The target is ParE, a plasmid stabilization protein from Gammaproteobacteria that belongs to the toxin side of a toxin-antitoxin system. The site spans several strands, neighboring helices and nearby loops, and mixes aromatic, aliphatic and charged side chains. The binder is a nanobody, numbered sequentially along its chain as the target is, rather than by an antibody scheme.

Target sequence: MRLKFTHESFNDLVRLREFIAEKNPSAAEKYARKLMSTIQNLIINPELGKILDEKPDVRELVAGNYIVRYSLRGDIIYILKVWHGKEYR

Starting nanobody: EVQLVESGGGLVQPGGSLRLSCTASGMISDDVSMGWYRQAPGNQRELAATIMIFGLTEYADSVKGRFTISRDKNTVYLQMNSLKPEDTAVYYCHLEIVVSPYSDKEYWGQGTQVTVSS

Backbone model:
């Protein structure tokens, strides 16, 4: 399995990291490492996220305070959206 | 339109080192993946190394520990150490922009030859 990040998911990750970095730059770095590690775990466990009822080819993984929406297509895991649990997207 | 310009290939003895570079011309954003694929004669093109957002990297098992990928803005570098004859291939710079699982844009360089021979 290989990871690919969509343009939207990249912008999500940048937005989330920058918001934290304005208040605490060291927390932003720890956030990025931990969240990336959780996303990378999908390479080993691609079916870890829950399938969405409305979109059966889309899954959501809860990772601490964050939600990762992704899709499996062949050998590729597409990261579609990332947001904080307090911001429904 | 993105164009990729590669350099740094050549002939080297086993155990030697080479550094490939690839510069993307045109406007690129930070959301692209850049990397290197390689193709030996008679084989399919295979991933050697890629660098994604936030410096996330991926390596083929055959090059782990010997190759290091890095990126500075529009330029990606591949440091190749402890080269072996089986590393002999044409190395292609690759740039990918993923909009959705159904809409990817890929760009390829012209390729640079790496030959590892006594």
């Amino acid at each position: 399995m290989r990871l690919k990040f969509t343009h939207e998911s990249f912008n999500d990750l940048v937005r989330l990291r920058e918001f934290i970095a304005e208040k605490n730059p060291s927390a932003a770095e720890k956030y990025a490492r931990k969240l990336m590690s959780t996303i990378q775990n999908l390479i080993i466990n691609p079916e870890l996220g829950k399938i969405l009822d409305e979109k059966p080819d889309v899954r959501e993984l809860v990772a601490g305070n964050y939600i990762v929406r992704y899709s499996l297509r062949g050998d590729i895991i597409y990261i579609l959206k990332v947001w904080h649990g307090k911001e429904y997207r | 339109e993105v164009q990729l310009v590669e350099s740094g290939g050549g002939l080297v003895q086993p155990g030697g080192s080479l550094r490939l570079s690839c510069t993307a011309s045109g406007m690129i954003s930070d959301d692209v993946s850049m990397g290197w694929y390689r193709q030996a004669p008679g084989n399919q093109r295979e991933l050697a190394a890629t660098i994604m957002i936030f410096g996330l990297t991926e390596y083929a098992d055959s090059v782990k520990g010997r190759f290091t990928i890095s990126r500075d803005k529009n330029t990606v570098y591949l440091q190749m150490n402890s080269l072996k004859p089986e590393d002999t291939a044409v190395y292609y710079c690759h740039l990918e922009i993923v909009v959705s699982p159904y809409s990817d844009k890929e760009y390829w360089g012209q390729g640079t030859q790496v030959t590892v021979s006594s």

All structures and outcomes here are model predictions, and experiments might show something different. Each trial makes one or more substitutions in the incumbent, the best nanobody so far, and is judged against it.

## Position 56

What happens on changing leucine 56 to serine in CDR2? Predicted binding is sharply reduced, and the incumbent stays. Leu56 packs against the target's Phe5 and Gln40, whereas the serine variant has no reliable bound pose. A small, polar side chain probably cannot cover the aromatic surface that leucine buries.

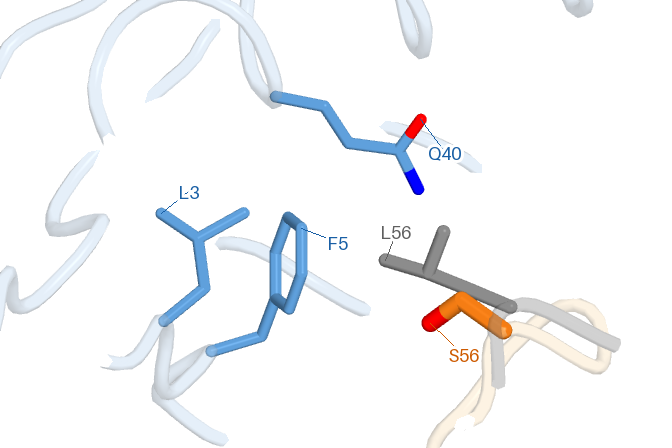
Leucine 56 to serine near the target's Leu3, Phe5 and Gln40, with the old side chain gray, the new one orange and target residues blue. Only one of the repeated predictions is pictured each time, with dashes for its possible hydrogen bonds; the text goes by what most predictions agree on, which may be fewer bonds.

## Position 101

How does proline 101 to glutamine, in CDR3, fare? It is expected to enhance affinity and becomes the incumbent. Proline rests on the target's Tyr78 and Leu80. Glutamine keeps that packing, adds a hydrogen bond to the target's Ser71, and both packs against its Arg73 and makes a backbone hydrogen bond to it.

Elsewhere, the nanobody's Val98 gains contact with the target's Phe5, and its Tyr102 hydrogen-bonds to the target's Asp57. A long side chain with a polar tip seems well suited to this boundary between greasy and polar surface.

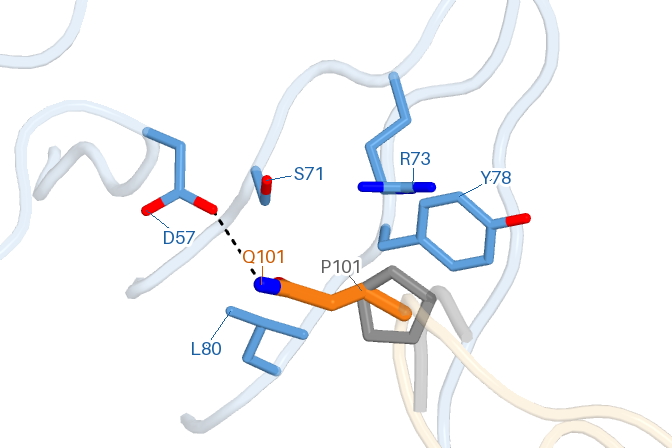
Proline 101 to glutamine, with the target's Asp57, Ser71, Arg73, Tyr78 and Leu80.

## Position 31

What does aspartate 31 to histidine do in CDR1? Predicted binding is essentially unchanged, so aspartate stays. Both residues pack on the target's His7 and Phe10, but histidine loses the hydrogen bond to His7. That bond may contribute little, or the ring's packing may make up for it.

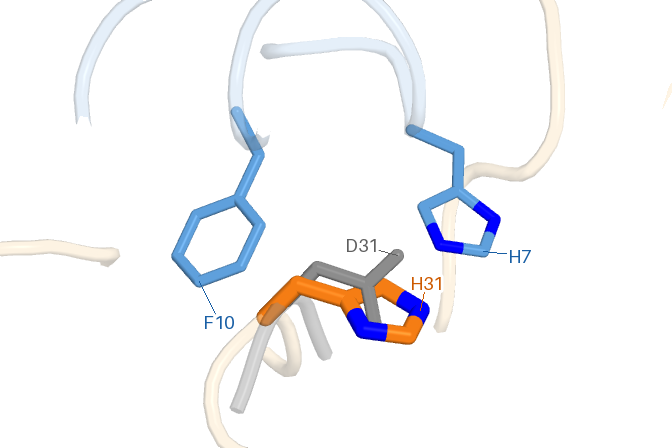
Aspartate 31 to histidine beside the target's His7 and Phe10.

## Positions 58 and 104

What about glutamate 58 to tyrosine together with aspartate 104 to glutamate? Predicted binding is improved, and both are carried forward. In CDR2, Tyr58 gives up glutamate's salt bridge to the target's Arg2 but still packs against it. In CDR3, the longer Glu104 keeps the salt bridge to the target's Lys4, adds packing on Lys4 and Tyr78, and hydrogen-bonds to Tyr78.

The gain comes despite lost hydrogen bonds from the nanobody's Tyr37 to the target's Arg2 and from its Gln101 to the target's Ser71. Glutamate's extra reach is a plausible reason, but neither substitution is tested alone.

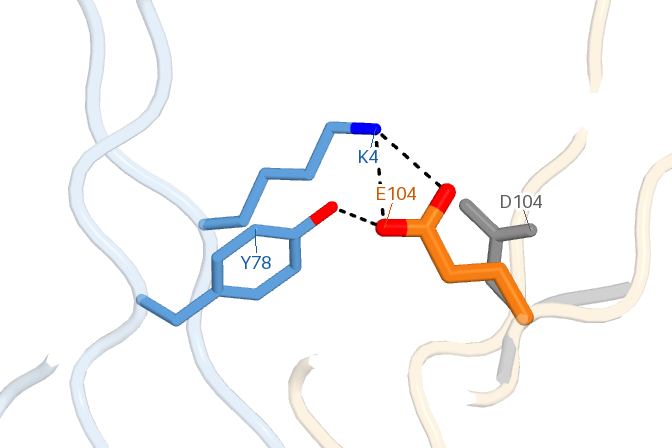
Aspartate 104 to glutamate, with the target's Lys4 and Tyr78.

## Position 53

Does isoleucine 53 to valine, in CDR2, make a difference? Predicted binding holds about level, and the incumbent is kept. Valine packs on the target's Phe5 and Phe10 just as isoleucine does, which suggests that the extra carbon adds little.

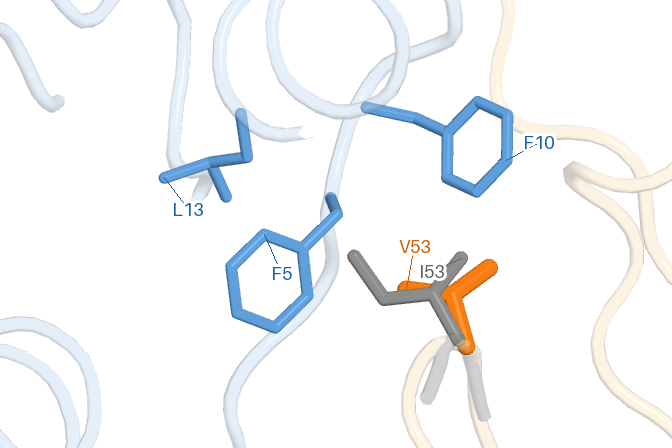
Isoleucine 53 to valine among the target's Phe5, Phe10 and Leu13.

## Position 33

What follows from serine 33 to glutamate in CDR1? The substitution is expected to reduce affinity and is dropped. Serine has no consistent contact with the target. Glutamate forms a salt bridge with the target's Arg2, while the nanobody's Glu104 stops packing on the target's Lys4. The contacts do not readily explain the decline, though stripping water from a charged group can cost more than a salt bridge returns.

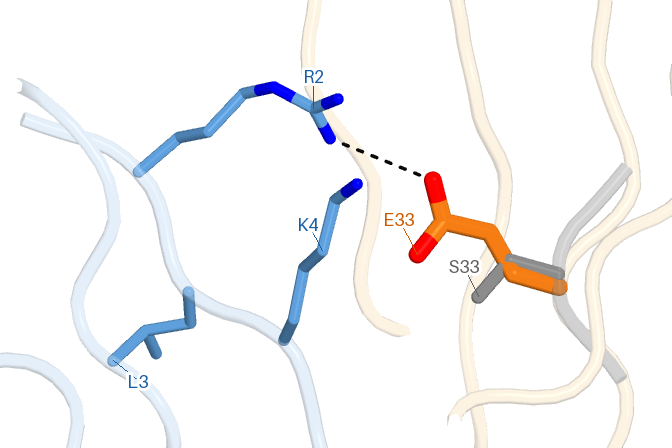
Serine 33 to glutamate near the target's Arg2, Leu3 and Lys4.

## Position 98

How does the complex respond to valine 98 to tyrosine in CDR3? Predicted binding is greatly reduced, and valine stays. Val98 nestles among the target's Lys4, Phe5, Thr6 and Tyr78, and its backbone hydrogen-bonds to the backbone of the target's His7. With tyrosine, no dependable pose emerges. The ring is probably too large for a spot where the two main chains come so close.

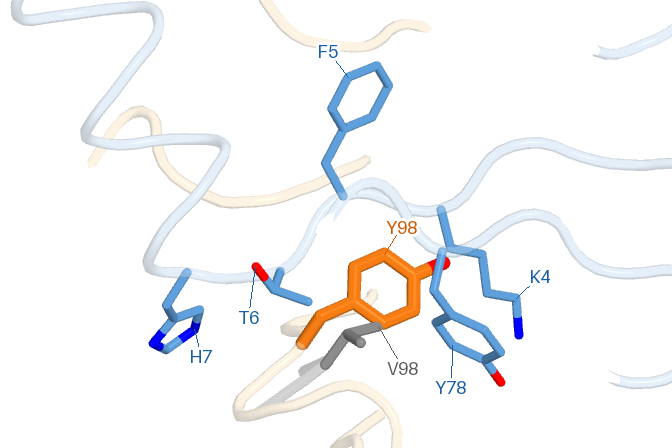
Valine 98 to tyrosine, with the target's Lys4, Phe5, Thr6, His7 and Tyr78.

## Positions 31 and 33

What if aspartate 31 to histidine and serine 33 to glutamate come together? Predicted binding is reduced, and neither is kept. This time His31 retains the hydrogen bond to the target's His7 along with its packing, and Glu33 again pairs with the target's Arg2.

The nanobody's Gln101 regains its bond to the target's Ser71, but its Phe54 loses contact with the target's Val14, and its Glu96 and Glu104 no longer pack on the target's Lys4. Given the two single substitutions, Glu33 is the likelier cause.

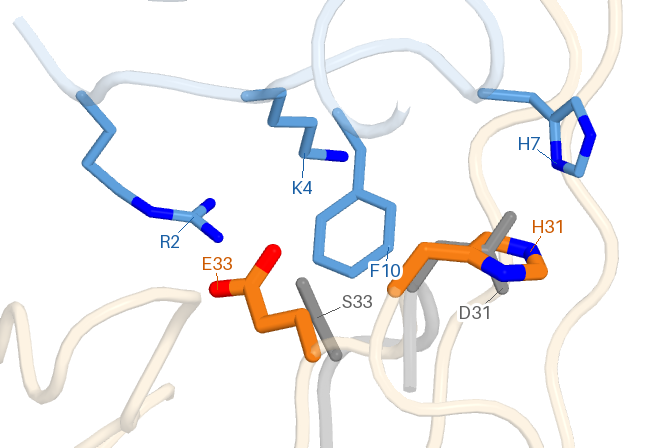
Aspartate 31 to histidine and serine 33 to glutamate, with the target's Arg2, Lys4, His7 and Phe10.

## Positions 52, 53 and 97

What comes of methionine 52 to asparagine, isoleucine 53 to serine and isoleucine 97 to tryptophan? The trio is expected to enhance affinity and forms the new incumbent. In CDR3, Trp97 packs on the target's His7, where isoleucine had no lasting contact. In CDR2, Met52 only grazed the target's Leu3 and Asn52 only grazes its Phe5. Ser53 gives up isoleucine's packing on the target's Phe5 and Phe10, merely brushing the latter.

The nanobody's Phe54 gains the target's Phe5 while losing Val14, and its Gln101 recovers the bond to the target's Ser71 but stops packing on Arg73. Glu104 also loses its packing on the target's Lys4. A broad ring against histidine is an appealing explanation, as is more room for Phe54, but the credit belongs to the set.

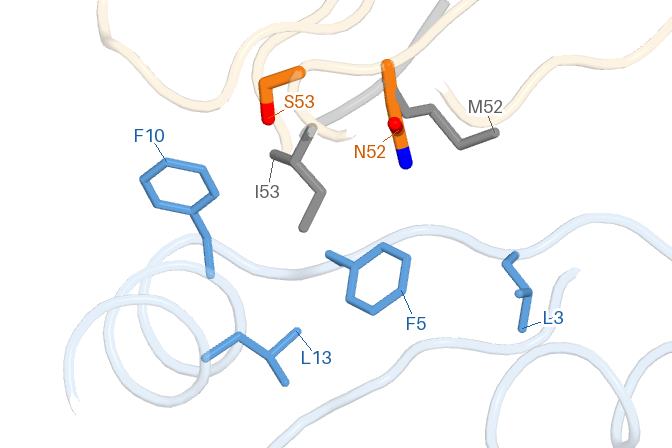
Isoleucine 53 to serine and methionine 52 to asparagine, with the target's Leu3, Phe5, Phe10 and Leu13.

## Position 98 again

Where does valine 98 to serine lead? Predicted binding is much reduced, so the incumbent stands. Serine keeps only the packing on the target's Phe5, and the backbone hydrogen bond moves from the target's His7 to Phe5 as the whole pose shifts.

CDR2 picks up contacts with the target's Val14, Ile39 and Gln40, but in CDR1 Asp30 leaves the target's Phe10 and Asp31 leaves its His7. Taken with the tyrosine result, this suggests that valine's compact, nonpolar shape holds the nanobody in register.

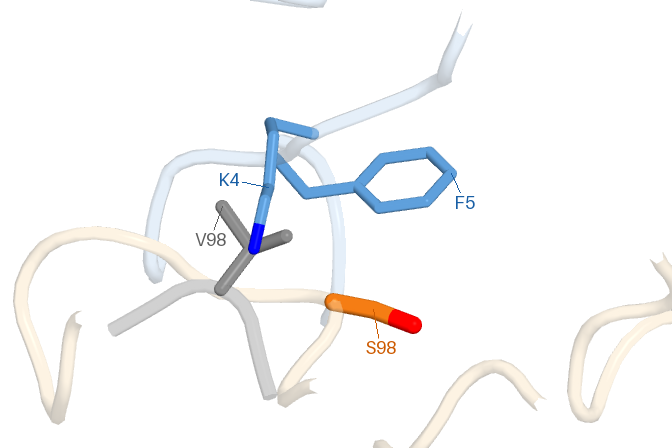
Valine 98 to serine near the target's Lys4 and Phe5, with the earlier binder overlaid on the variant's pose.

## Position 31 again

What is the effect of aspartate 31 to serine? Predicted binding is about the same, and aspartate remains. Serine keeps the hydrogen bond to the target's His7 and the packing on Phe10, but no longer packs on His7.

Elsewhere, the nanobody's Ser53 settles against the target's Phe10, its Gln101 trades the bond to the target's Ser71 for packing on Ser71 and Arg73, and its Val98 loses the target's Phe5. A negative charge appears unnecessary at position 31.

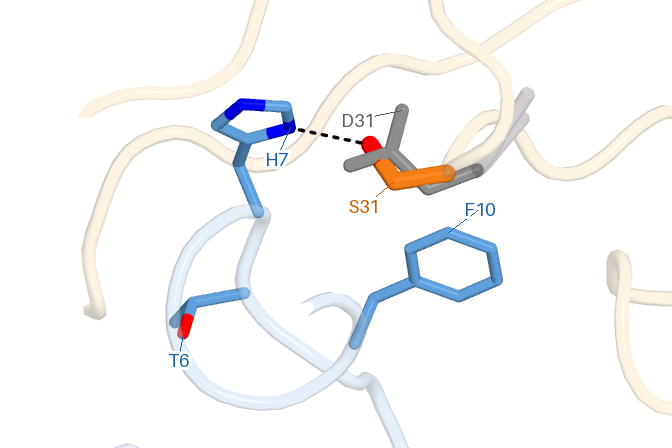
Aspartate 31 to serine, with the target's Thr6, His7 and Phe10.

## Positions 53, 56 and 100

How do serine 53 to aspartate, leucine 56 to isoleucine and serine 100 to aspartate fare together? They are expected to reduce affinity substantially and are discarded. Asp53 packs on the target's Phe10, which serine only brushed. Ile56 matches leucine's contacts with the target's Phe5, Met36 and Gln40. In CDR3, Asp100 skims the target's Thr6, as serine did, and also its Tyr78.

The nanobody's Val98 loses contact with the target's Phe5, but the contacts hardly account for so large a drop. A charge pressed against Phe10 is one possible cause, though it is not isolated.

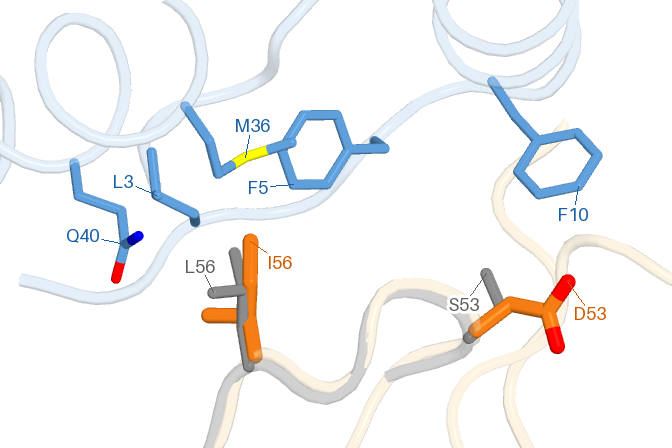
Leucine 56 to isoleucine and serine 53 to aspartate, with the target's Leu3, Phe5, Phe10, Met36 and Gln40.

## Positions 58, 99 and 101

What results from tyrosine 58 to lysine, valine 99 to leucine and glutamine 101 to leucine? Predicted binding falls steeply, and the incumbent carries on. The variant has no trustworthy pose, so only the old contacts offer clues. Lysine would put a positive charge where Tyr58 packs on the target's Arg2, and leucine cannot make Gln101's side-chain hydrogen bond to the target's Ser71. Val99 makes only glancing contact with the target's Thr6 and His7. Any of the three could contribute.

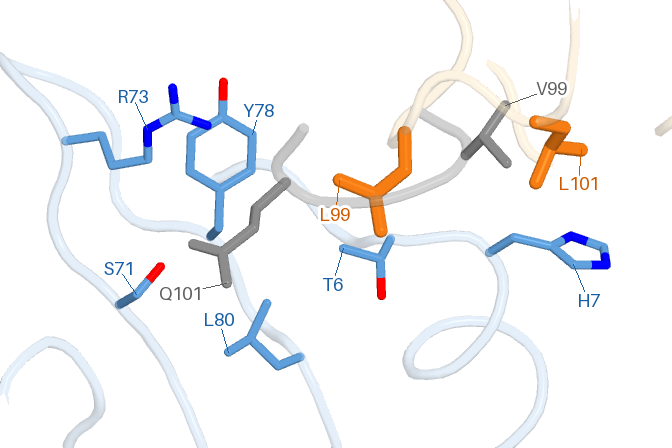
Glutamine 101 to leucine and valine 99 to leucine, overlaid on the earlier pose with the target's Thr6, His7, Ser71, Arg73, Tyr78 and Leu80.

## Position 102

What does tyrosine 102 to asparagine bring to CDR3? Predicted binding is effectively unchanged, and tyrosine is retained. Packing on the target's Arg73 gives way to a hydrogen bond with it, and the nanobody's Gln101 gains packing and a hydrogen bond there too. This arginine seems to accept either an aromatic face or a polar partner.

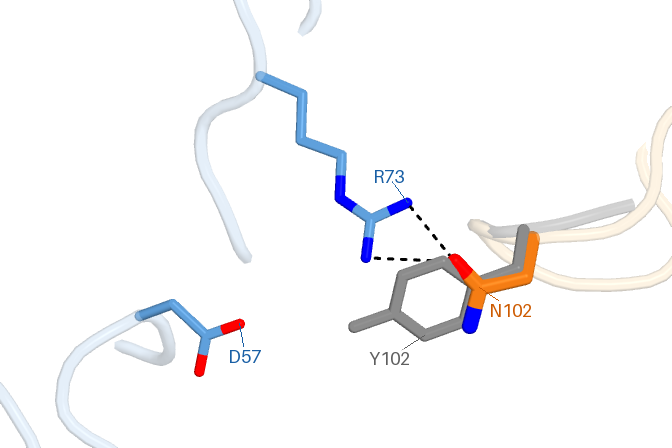
Tyrosine 102 to asparagine, with the target's Asp57 and Arg73.

## Positions 56 and 100

What happens with leucine 56 to histidine plus serine 100 to leucine? The pair is expected to reduce affinity severely and is not kept. No convincing pose remains. Leu56 had packed on the target's Phe5, Met36 and Gln40, while Ser100 had scarcely reached its Thr6. A polar ring at 56 is a natural suspect after the serine result there, but added bulk at 100 may also matter.

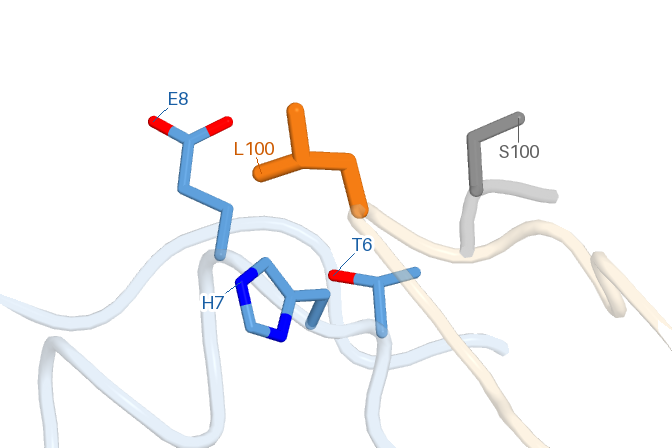
Serine 100 to leucine, overlaid on the earlier pose with the target's Thr6, His7 and Glu8.

## Positions 31 and 53

How about aspartate 31 to asparagine with serine 53 to glycine? Predicted binding is reduced, leaving the incumbent in place. Asn31 keeps the hydrogen bond to the target's His7 and the packing on Phe10, but loses packing on His7. Gly53, like serine, only brushes the target's Phe10, and the nanobody's Val99 gains a backbone hydrogen bond with the target's His7.

These contacts leave the decline unexplained. Since position 31 tolerates histidine and serine, glycine loosening CDR2 is a reasonable guess.

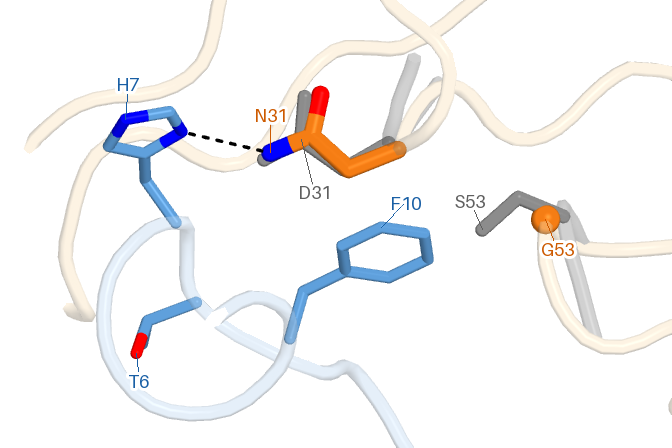
Aspartate 31 to asparagine and serine 53 to glycine, with the target's Thr6, His7 and Phe10.

## Positions 31, 58 and 98

What do aspartate 31 to proline, tyrosine 58 to arginine and valine 98 to glutamate do? Predicted binding is heavily reduced, and all three are dropped. There is no reliable pose to inspect. Proline cannot reproduce Asp31's side-chain hydrogen bonding at the target's His7, arginine would face the like-charged Arg2 of the target, and glutamate would bring a charge into Val98's snug position. Their separate effects are unknown.

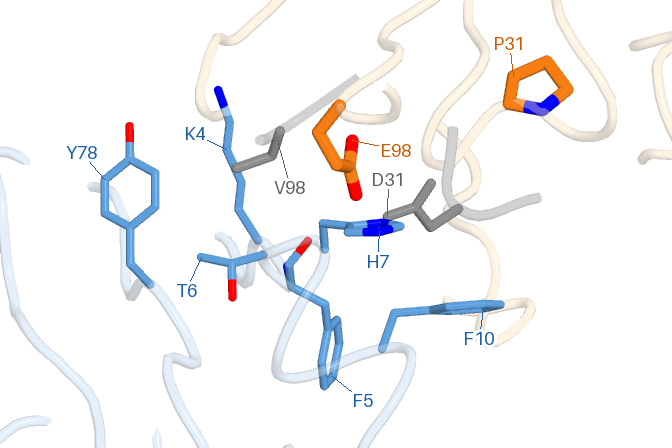
Valine 98 to glutamate and aspartate 31 to proline, overlaid on the earlier pose with the target's Lys4, Phe5, Thr6, His7, Phe10 and Tyr78.

## The resulting design

The best design overall carries methionine 52 to asparagine, isoleucine 53 to serine, glutamate 58 to tyrosine, isoleucine 97 to tryptophan, proline 101 to glutamine and aspartate 104 to glutamate. Its predicted binding is greatly improved over the start, and its interface is modelled with confidence.

Final nanobody: EVQLVESGGGLVQPGGSLRLSCTASGMISDDVSMGWYRQAPGNQRELAATINSFGLTYYADSVKGRFTISRDKNTVYLQMNSLKPEDTAVYYCHLEWVVSQYSEKEYWGQGTQVTVSS

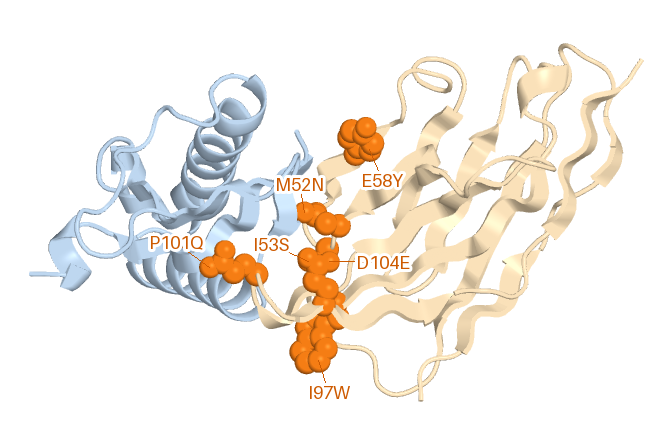
The whole final complex, with the target pale blue, the binder pale orange and side chains that differ from the start as orange spheres.

## What ParE wants from a binder

The predictions favor nonpolar cover for the target's Phe5, Phe10, Leu13 and Met36, supplied here by the nanobody's Phe54 and Leu56. They also favor a compact valine at 98, with its backbone bonded to the target's His7. Positions 56 and 98 look the least forgiving, since every variant that alters either has much weaker predicted binding.

Around that core, the favored design uses Gln101 to reach the target's Ser71 and Arg73 while packing on Tyr78 and Leu80. Its Glu96 and Glu104 pair with the target's Lys4, its Trp97 lies against the target's His7, and its Tyr58 and framework Leu47 pack on the target's Arg2. Of these choices, only the glutamine is shown to help on its own. There is some latitude at 31 (histidine or serine), 53 (valine in place of isoleucine) and 102 (asparagine).

The predictions argue against serine at 56, a bulky or small polar residue at 98, and glutamate at 33 despite its salt bridge. More tentatively, because they appear only in combinations, they discourage histidine at 56, aspartate or glycine at 53, and a positive charge at 58 facing the target's Arg2.